# Nanobody design against an anaerobic benzoate catabolism transcriptional regulator

This site on the anaerobic benzoate catabolism transcriptional regulator from Bacillota is a largely polar stretch of helix and loop, with acidic and basic side chains close together. A binder must displace water from these groups and offer suitable partners in return. All structures and outcomes here are computed rather than measured, with each swap judged by how a structure prediction model rates the interface.

Target sequence: MENNLDNSMILTLFGEQVKNFRTKQYLTQAELAEKSHLHRNSIVLIENGKQNPTLTLMYKLSFALNVKMKDLVDDL

Starting nanobody: EVQLVESGGGVVQPGGSLRLSCVASRIIFNFDFMAWYRQTPGNQRDWLATISGTGRKWYADSVKGRFTVSRDNAKNTVYLQMNSLRPEDTALYYCRDADDGYWGQGTLVTVSS

Backbone model:
Amino acid sequence: MENNLDNSMILTLFGEQVKNFRTKQYLTQAELAEKSHLHRNSIVLIENGKQNPTLTLMYKLSFALNVKMKDLVDDL
Amino acid sequence: EVQLVESGGGVVQPGGSLRLSCVASRIIFNFDFMAWYRQTPGNQRDWLATISGTGRKWYADSVKGRFTVSRDNAKNTVYLQMNSLRPEDTALYYCRDADDGYWGQGTLVTVSS
Repeated sequence: MENNLDNSMILTLFGEQVKNFRTKQYLTQAELAEKSHLHRNSIVLIENGKQNPTLTLMYKLSFALNVKMKDLVDDL
Repeated sequence: EVQLVESGGGVVQPGGSLRLSCVASRIIFNFDFMAWYRQTPGNQRDWLATISGTGRKWYADSVKGRFTVSRDNAKNTVYLQMNSLRPEDTALYYCRDADDGYWGQGTLVTVSS
């Protein structure tokens, strides 16, 4: 039962965390993409759990969201 | 056009409870993340709570344990149950759609003796 988590579930949970921090910051997806130097489609895919972020991508997101990288993975 | 309508505000004594509602009058946003904020004069809007389309919830530390966010997707409605209200909870309360950035008009909550 406890081993039923798969990679798509962790990506979904991560994407939801990114979206929540973006919501706290009042940012649209376009504004977050601009601040993080990513394409808007990348933000959409990440938030929907459709793209596995690299470590450097996570760093760009944390900077743009004014959080620590640890905060993006907290409570996953 | 998209309209978000907050309601349920009013005057309540300390320790009291209120339930706020946020109704979307059109279905043009993603039906996903909705959030509650509050604002006092001269200050930025403070984030209070977020609820995802599947019901995952996040709370600001200042309201955790006292406020509960919930949703009824069939009614396009998000709720904020506020318990154990304090005078510092006095504010204009807003809901927002995270994907399209729409704000409601706000509903006033006053907590006073």

Numbering is sequential along each chain, not by an antibody scheme. Each candidate is made from, and compared with, the working design, meaning the best so far.

## 1. T50L/R56K

Swapping both CDR2 residues is predicted to impair binding severely. In the starting design, T50 hydrogen-bonds to target N20, while R56 forms a salt bridge with target E16 and a hydrogen bond to the L13 backbone. Leucine cannot hydrogen-bond through its side chain, and lysine has fewer donors than arginine. The candidate cannot be placed reliably, and either swap could be responsible.

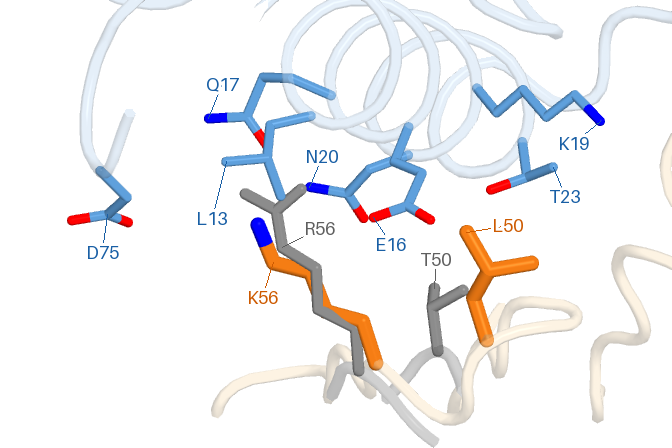
T50L/R56K near target L13, E16 and N20, with old side chains in gray, new ones in orange and target residues in blue. Only one of the repeated predictions is pictured each time, with dashes for its possible hydrogen bonds; some don't hold up in repeat predictions, and the text doesn't count them.

## 2. F33Y

With F33Y in CDR1, the nanobody ranks far lower. F33 lies against target E16, K19 and N20. Tyrosine adds only a hydroxyl, yet no dependable complex emerges, perhaps because that group lacks room or a partner in these surroundings.

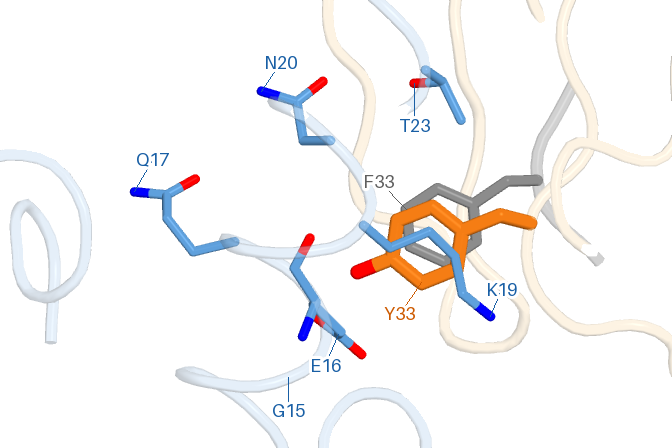
F33Y beside target E16, K19 and N20.

## 3. F33Y/T50D

The same tyrosine combined with T50D is a predicted gain, and this becomes the working design. Y33 rests against target K19 and T23 and hydrogen-bonds to the N20 backbone. D50 keeps threonine's bond to target N20 and adds one to T23. Nearby, binder S52 picks up target E16, while W58 loses its bond to target Q17.

Since F33Y alone fares badly, aspartate makes the difference in this background, possibly by settling the interface in a way that accommodates tyrosine. T50D is not tested alone.

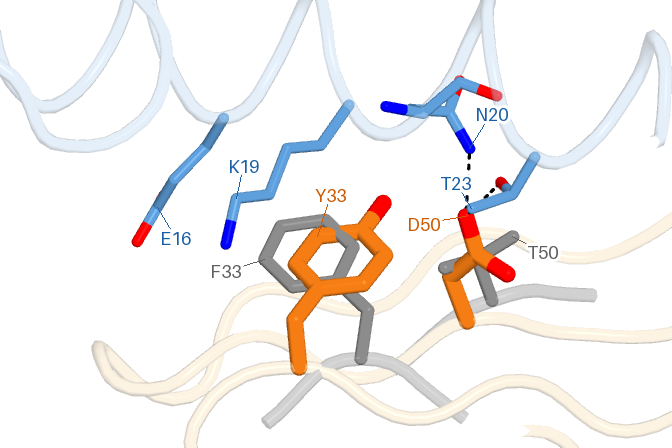
F33Y/T50D with target K19, N20 and T23.

## 4. Y33M

Y33M is predicted to improve binding and is carried forward. Methionine gives up tyrosine's backbone hydrogen bond and its contact with target T23, lying instead against K19 and N20. The backbone of binder F31 gains a bond to target K19, while D50 loses its bond to T23. A flexible nonpolar chain may follow this helix surface more easily than a rigid ring.

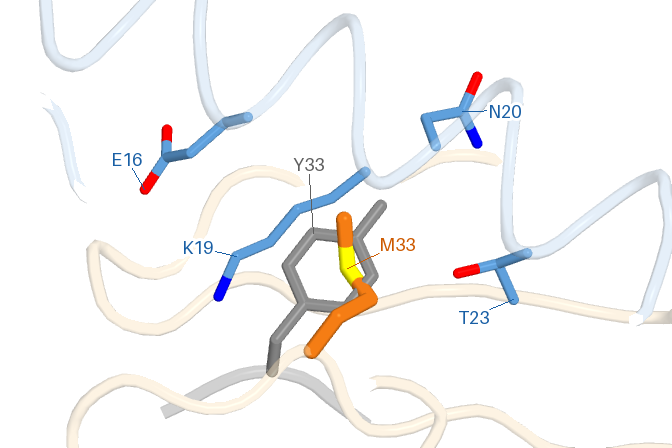
Y33M alongside target E16, K19, N20 and T23.

## 5. D99N

Neutralizing this CDR3 residue with D99N gives a much poorer predicted binder. D99 forms salt bridges with target K19 and R22 and a backbone hydrogen bond with Q29. The similarly sized asparagine still contacts Q29 but loses the bridges. Their value appears to outweigh both the relief of repulsion from target E47 and a new bridge between binder D32 and target K19.

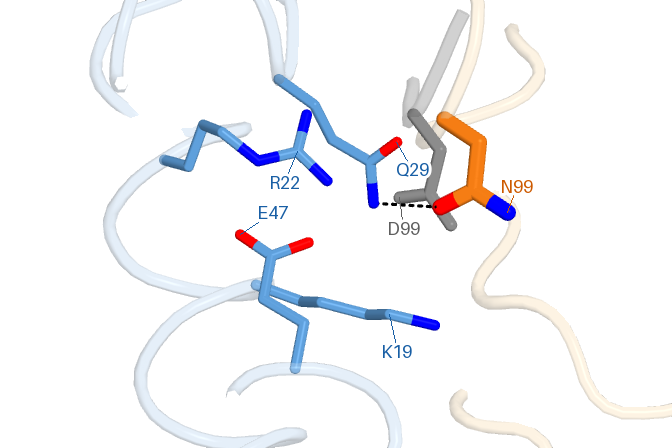
D99N among target K19, R22, Q29 and E47.

## 6. R96P

R96P, at the base of CDR3, ranks higher and joins the working design. R96 hydrogen-bonds to the backbone of target Y26, whereas proline makes no lasting target contact. Elsewhere, binder M33 gains contact with target E16, W47 settles against Y26, and D50 recovers its bond to T23, though other contacts fade, including F31's bond to K19. Proline may help indirectly by restricting the loop's shape; the contacts alone do not explain the gain.

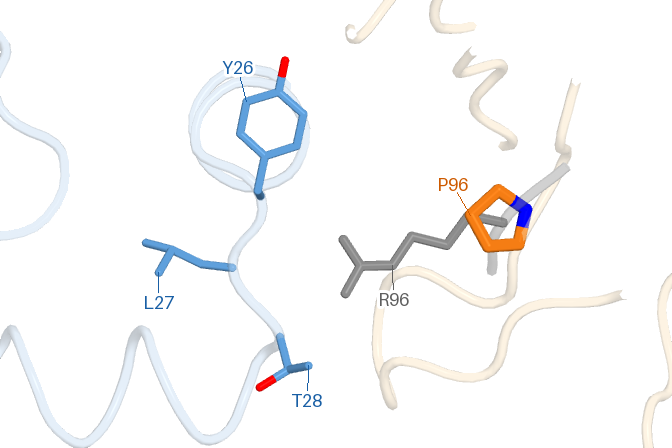
R96P near target Y26, L27 and T28.

## 7. T54N/W58S

A large predicted loss follows T54N/W58S in CDR2. T54 hydrogen-bonds to target E16 through backbone and side chain, while W58 covers E16 and N20 and hydrogen-bonds to N20. Serine removes most of that covering surface, and asparagine changes the hydrogen-bond geometry. The model finds no convincing arrangement, and the two effects cannot be separated.

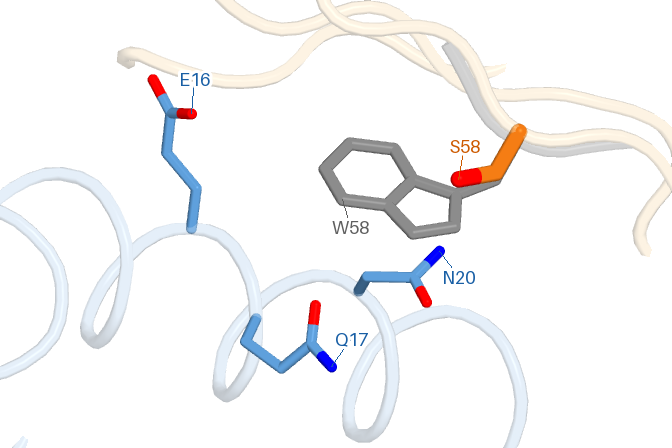
W58S, laid onto the earlier design's pose, with target E16, Q17 and N20.

## 8. S52A

S52A in CDR2 ranks about level, so the working design keeps serine. Alanine loses the hydrogen bond to target E16 but still touches that residue. The hydroxyl seems dispensable, plausibly because binder T54 and R56 also supply polar partners for E16.

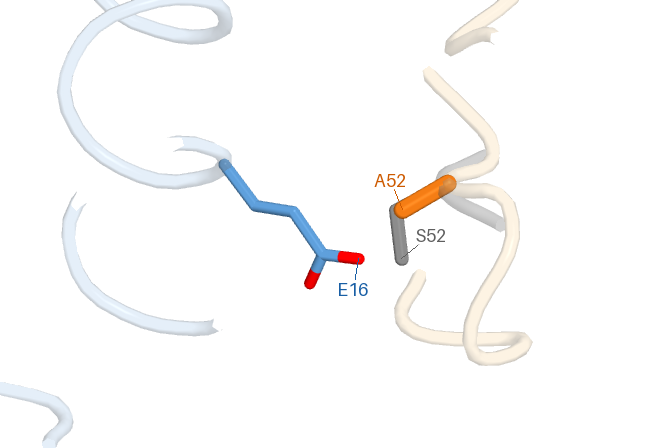
S52A next to target E16.

## 9. R56F

Predicted binding falls sharply with R56F. In the working design, R56 bridges to target E16, hydrogen-bonds to Q17 and the L13 backbone, and leans against L13. Phenylalanine could offer nonpolar contact but none of the polar interactions, and its binding mode is left uncertain.

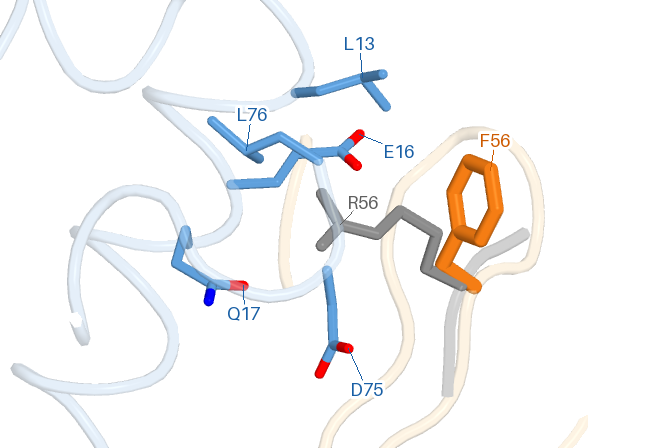
R56F, laid onto the earlier design's pose, near target L13, E16 and Q17.

## 10. S52F/G101L

The pair S52F/G101L ranks far worse. S52 sits directly against target E16, while G101 in CDR3 only grazes target T28. Both swaps add considerable bulk, and no reliable docking results. Crowding around E16 is plausible, but so is distortion of CDR3 once its glycine is gone.

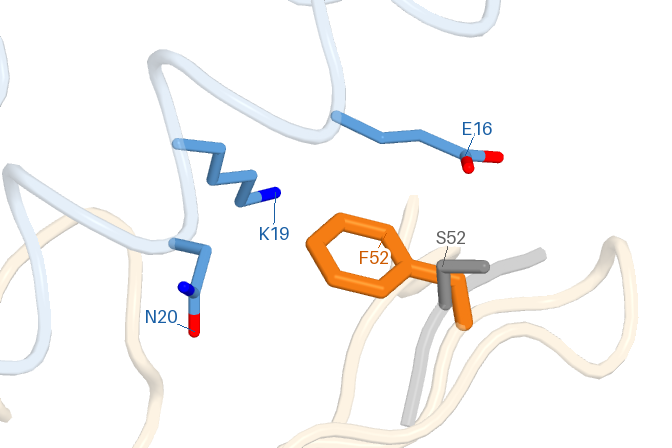
S52F with target E16, K19 and N20.

## 11. R56I

R56I is predicted to weaken binding greatly. Short, branched isoleucine has neither arginine's charge for target E16 nor its donors for Q17 and the L13 backbone. The complex is no longer well defined, suggesting that a nonpolar partner for L13 is insufficient.

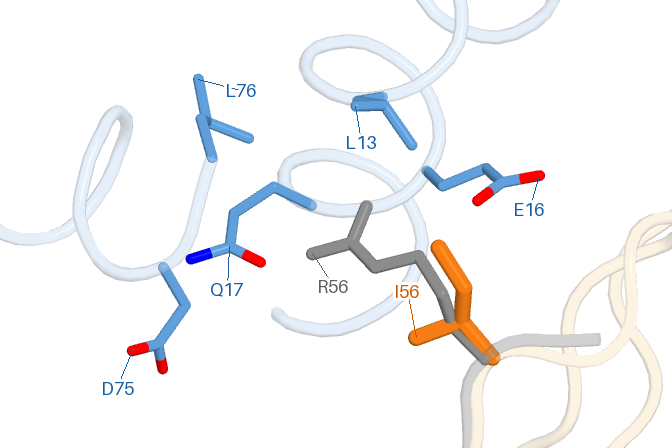
R56I, laid onto the earlier design's pose, beside target L13, E16 and Q17.

## 12. A98H/D99Q

These adjacent CDR3 swaps, A98H/D99Q, make a far poorer predicted binder. A98 hydrogen-bonds through its backbone to target R22, and D99 pairs with K19 and R22. The candidate has no trustworthy placement. Given D99N, the lost charge could be enough to explain this, leaving histidine's own effect unknown.

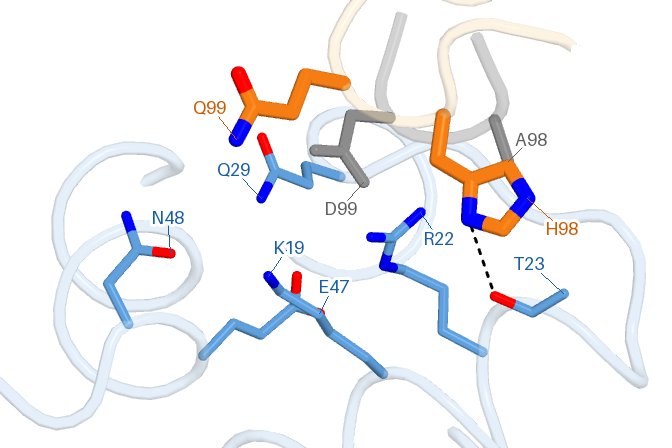
A98H/D99Q near target K19, R22, T23 and Q29.

## 13. R56K

On its own, R56K ranks much lower, and the model cannot settle on a complex. Lysine keeps the positive charge, so attraction to target E16 is apparently not enough. Arginine's longer reach and flat guanidinium group probably let it engage E16, Q17 and the L13 backbone together.

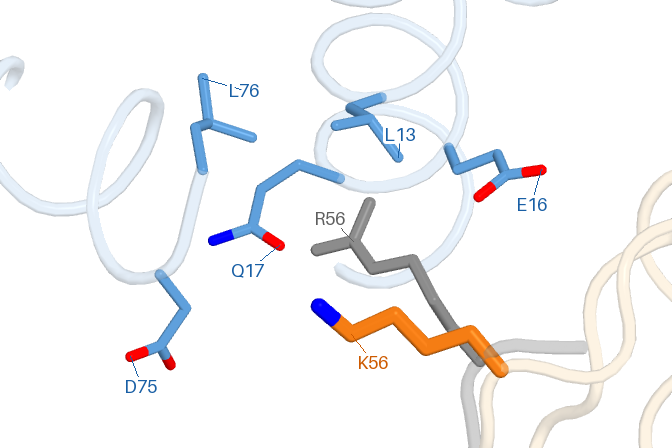
R56K, laid onto the earlier design's pose, with target L13, E16 and Q17.

## 14. D99Y

D99Y brings a steep predicted loss. It replaces the compact carboxylate between target K19 and R22 with a large neutral ring, and the docking becomes uncertain. The missing salt bridges are a likely cause, perhaps compounded by crowding near target Q29.

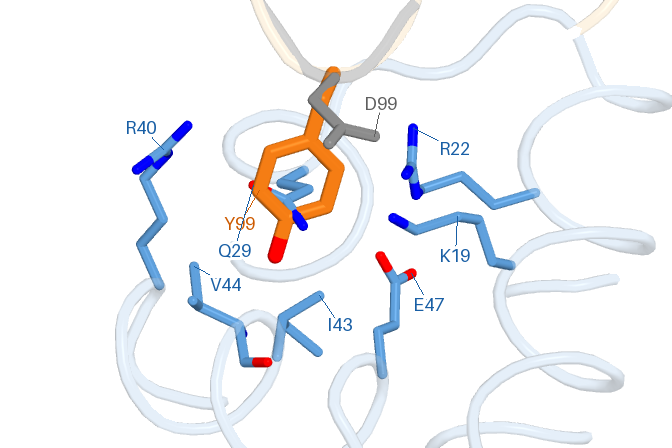
D99Y among target K19, R22, Q29 and E47.

## 15. R56M

The R56M candidate ranks far below the working design. Methionine resembles arginine's flexible stem and might still touch target L13, but it lacks the charged tip that engages E16 and Q17. No credible complex is found, again pointing to the guanidinium group.

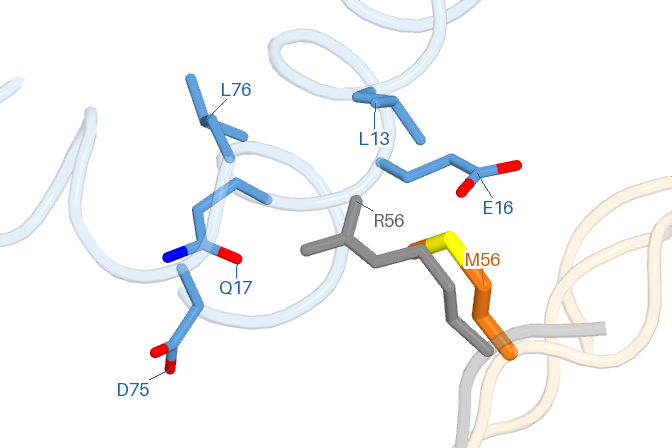
R56M, laid onto the earlier design's pose, close to target L13, E16 and Q17.

## 16. D99E

Although it conserves charge, D99E is predicted to impair binding heavily. Glutamate's extra methylene may carry the carboxylate past the spot where aspartate meets target K19 and R22, or closer to the like-charged E47. With no reliable structure for the candidate, both explanations remain tentative.

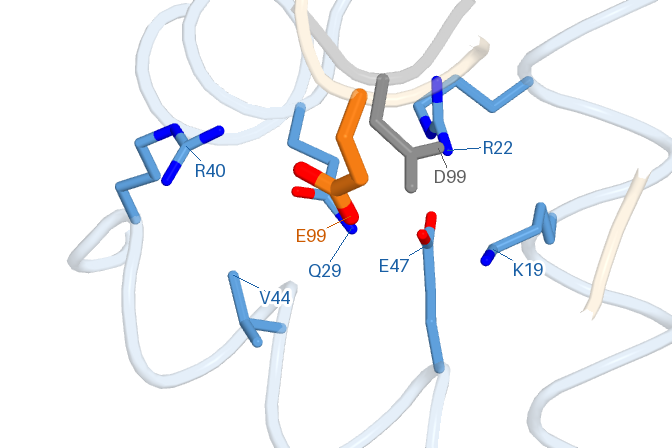
D99E beside target K19, R22, Q29 and E47.

## 17. T54G

T54G is a large predicted loss, with no dependable placement on the target. Glycine removes the side chain that touches and hydrogen-bonds to target E16. It may also loosen CDR2 enough to disturb the backbone bond to that same residue.

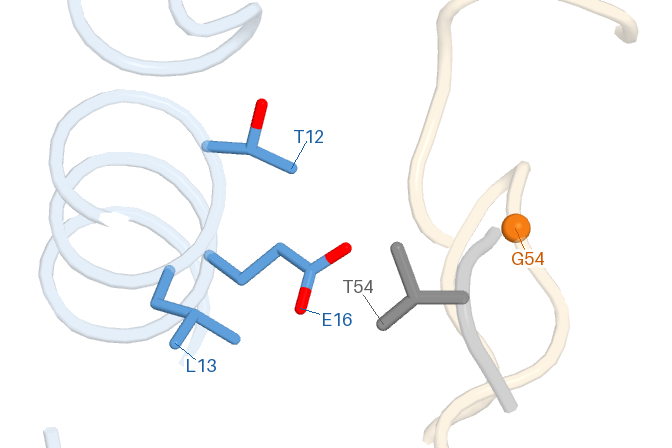
T54G near target T12, L13 and E16.

## The resulting design

The best design is candidate 6, carrying F33M/T50D/R96P relative to the start. It ranks far higher than the starting nanobody, although its predicted interface is only moderately confident.

Final nanobody: EVQLVESGGGVVQPGGSLRLSCVASRIIFNFDMMAWYRQTPGNQRDWLADISGTGRKWYADSVKGRFTVSRDNAKNTVYLQMNSLRPEDTALYYCPDADDGYWGQGTLVTVSS

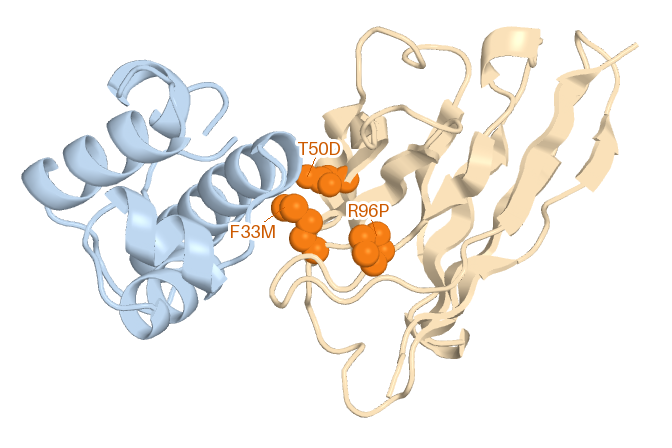
The whole final complex, with the target in pale blue, the binder in pale orange and side chains that differ from the start as orange spheres.

## What this target wants from a binder

The predictions favor precisely placed charges. Binder R56 serves target E16, Q17 and the L13 backbone, while binder D99 serves target K19 and R22. Even lysine and glutamate, respectively, are poor substitutes.

Along the helix, they favor threonine at binder position 54 for target E16, flexible methionine at 33 against E16, K19 and N20, and aspartate at 50 for N20 and T23. Serine or alanine suits position 52, and proline is preferred to arginine at 96 despite making no steady contact.

Other modelled contacts are worth preserving, though none is tested in isolation: binder W58 over target E16 and N20, framework Y37, R45 and W47 around target Y26, and binder D100 paired with target R40.

The swaps to avoid are those that neutralize or reshape the charged side chains at 56 and 99, strip position 54 to glycine, or put tyrosine at 33 while threonine remains at 50.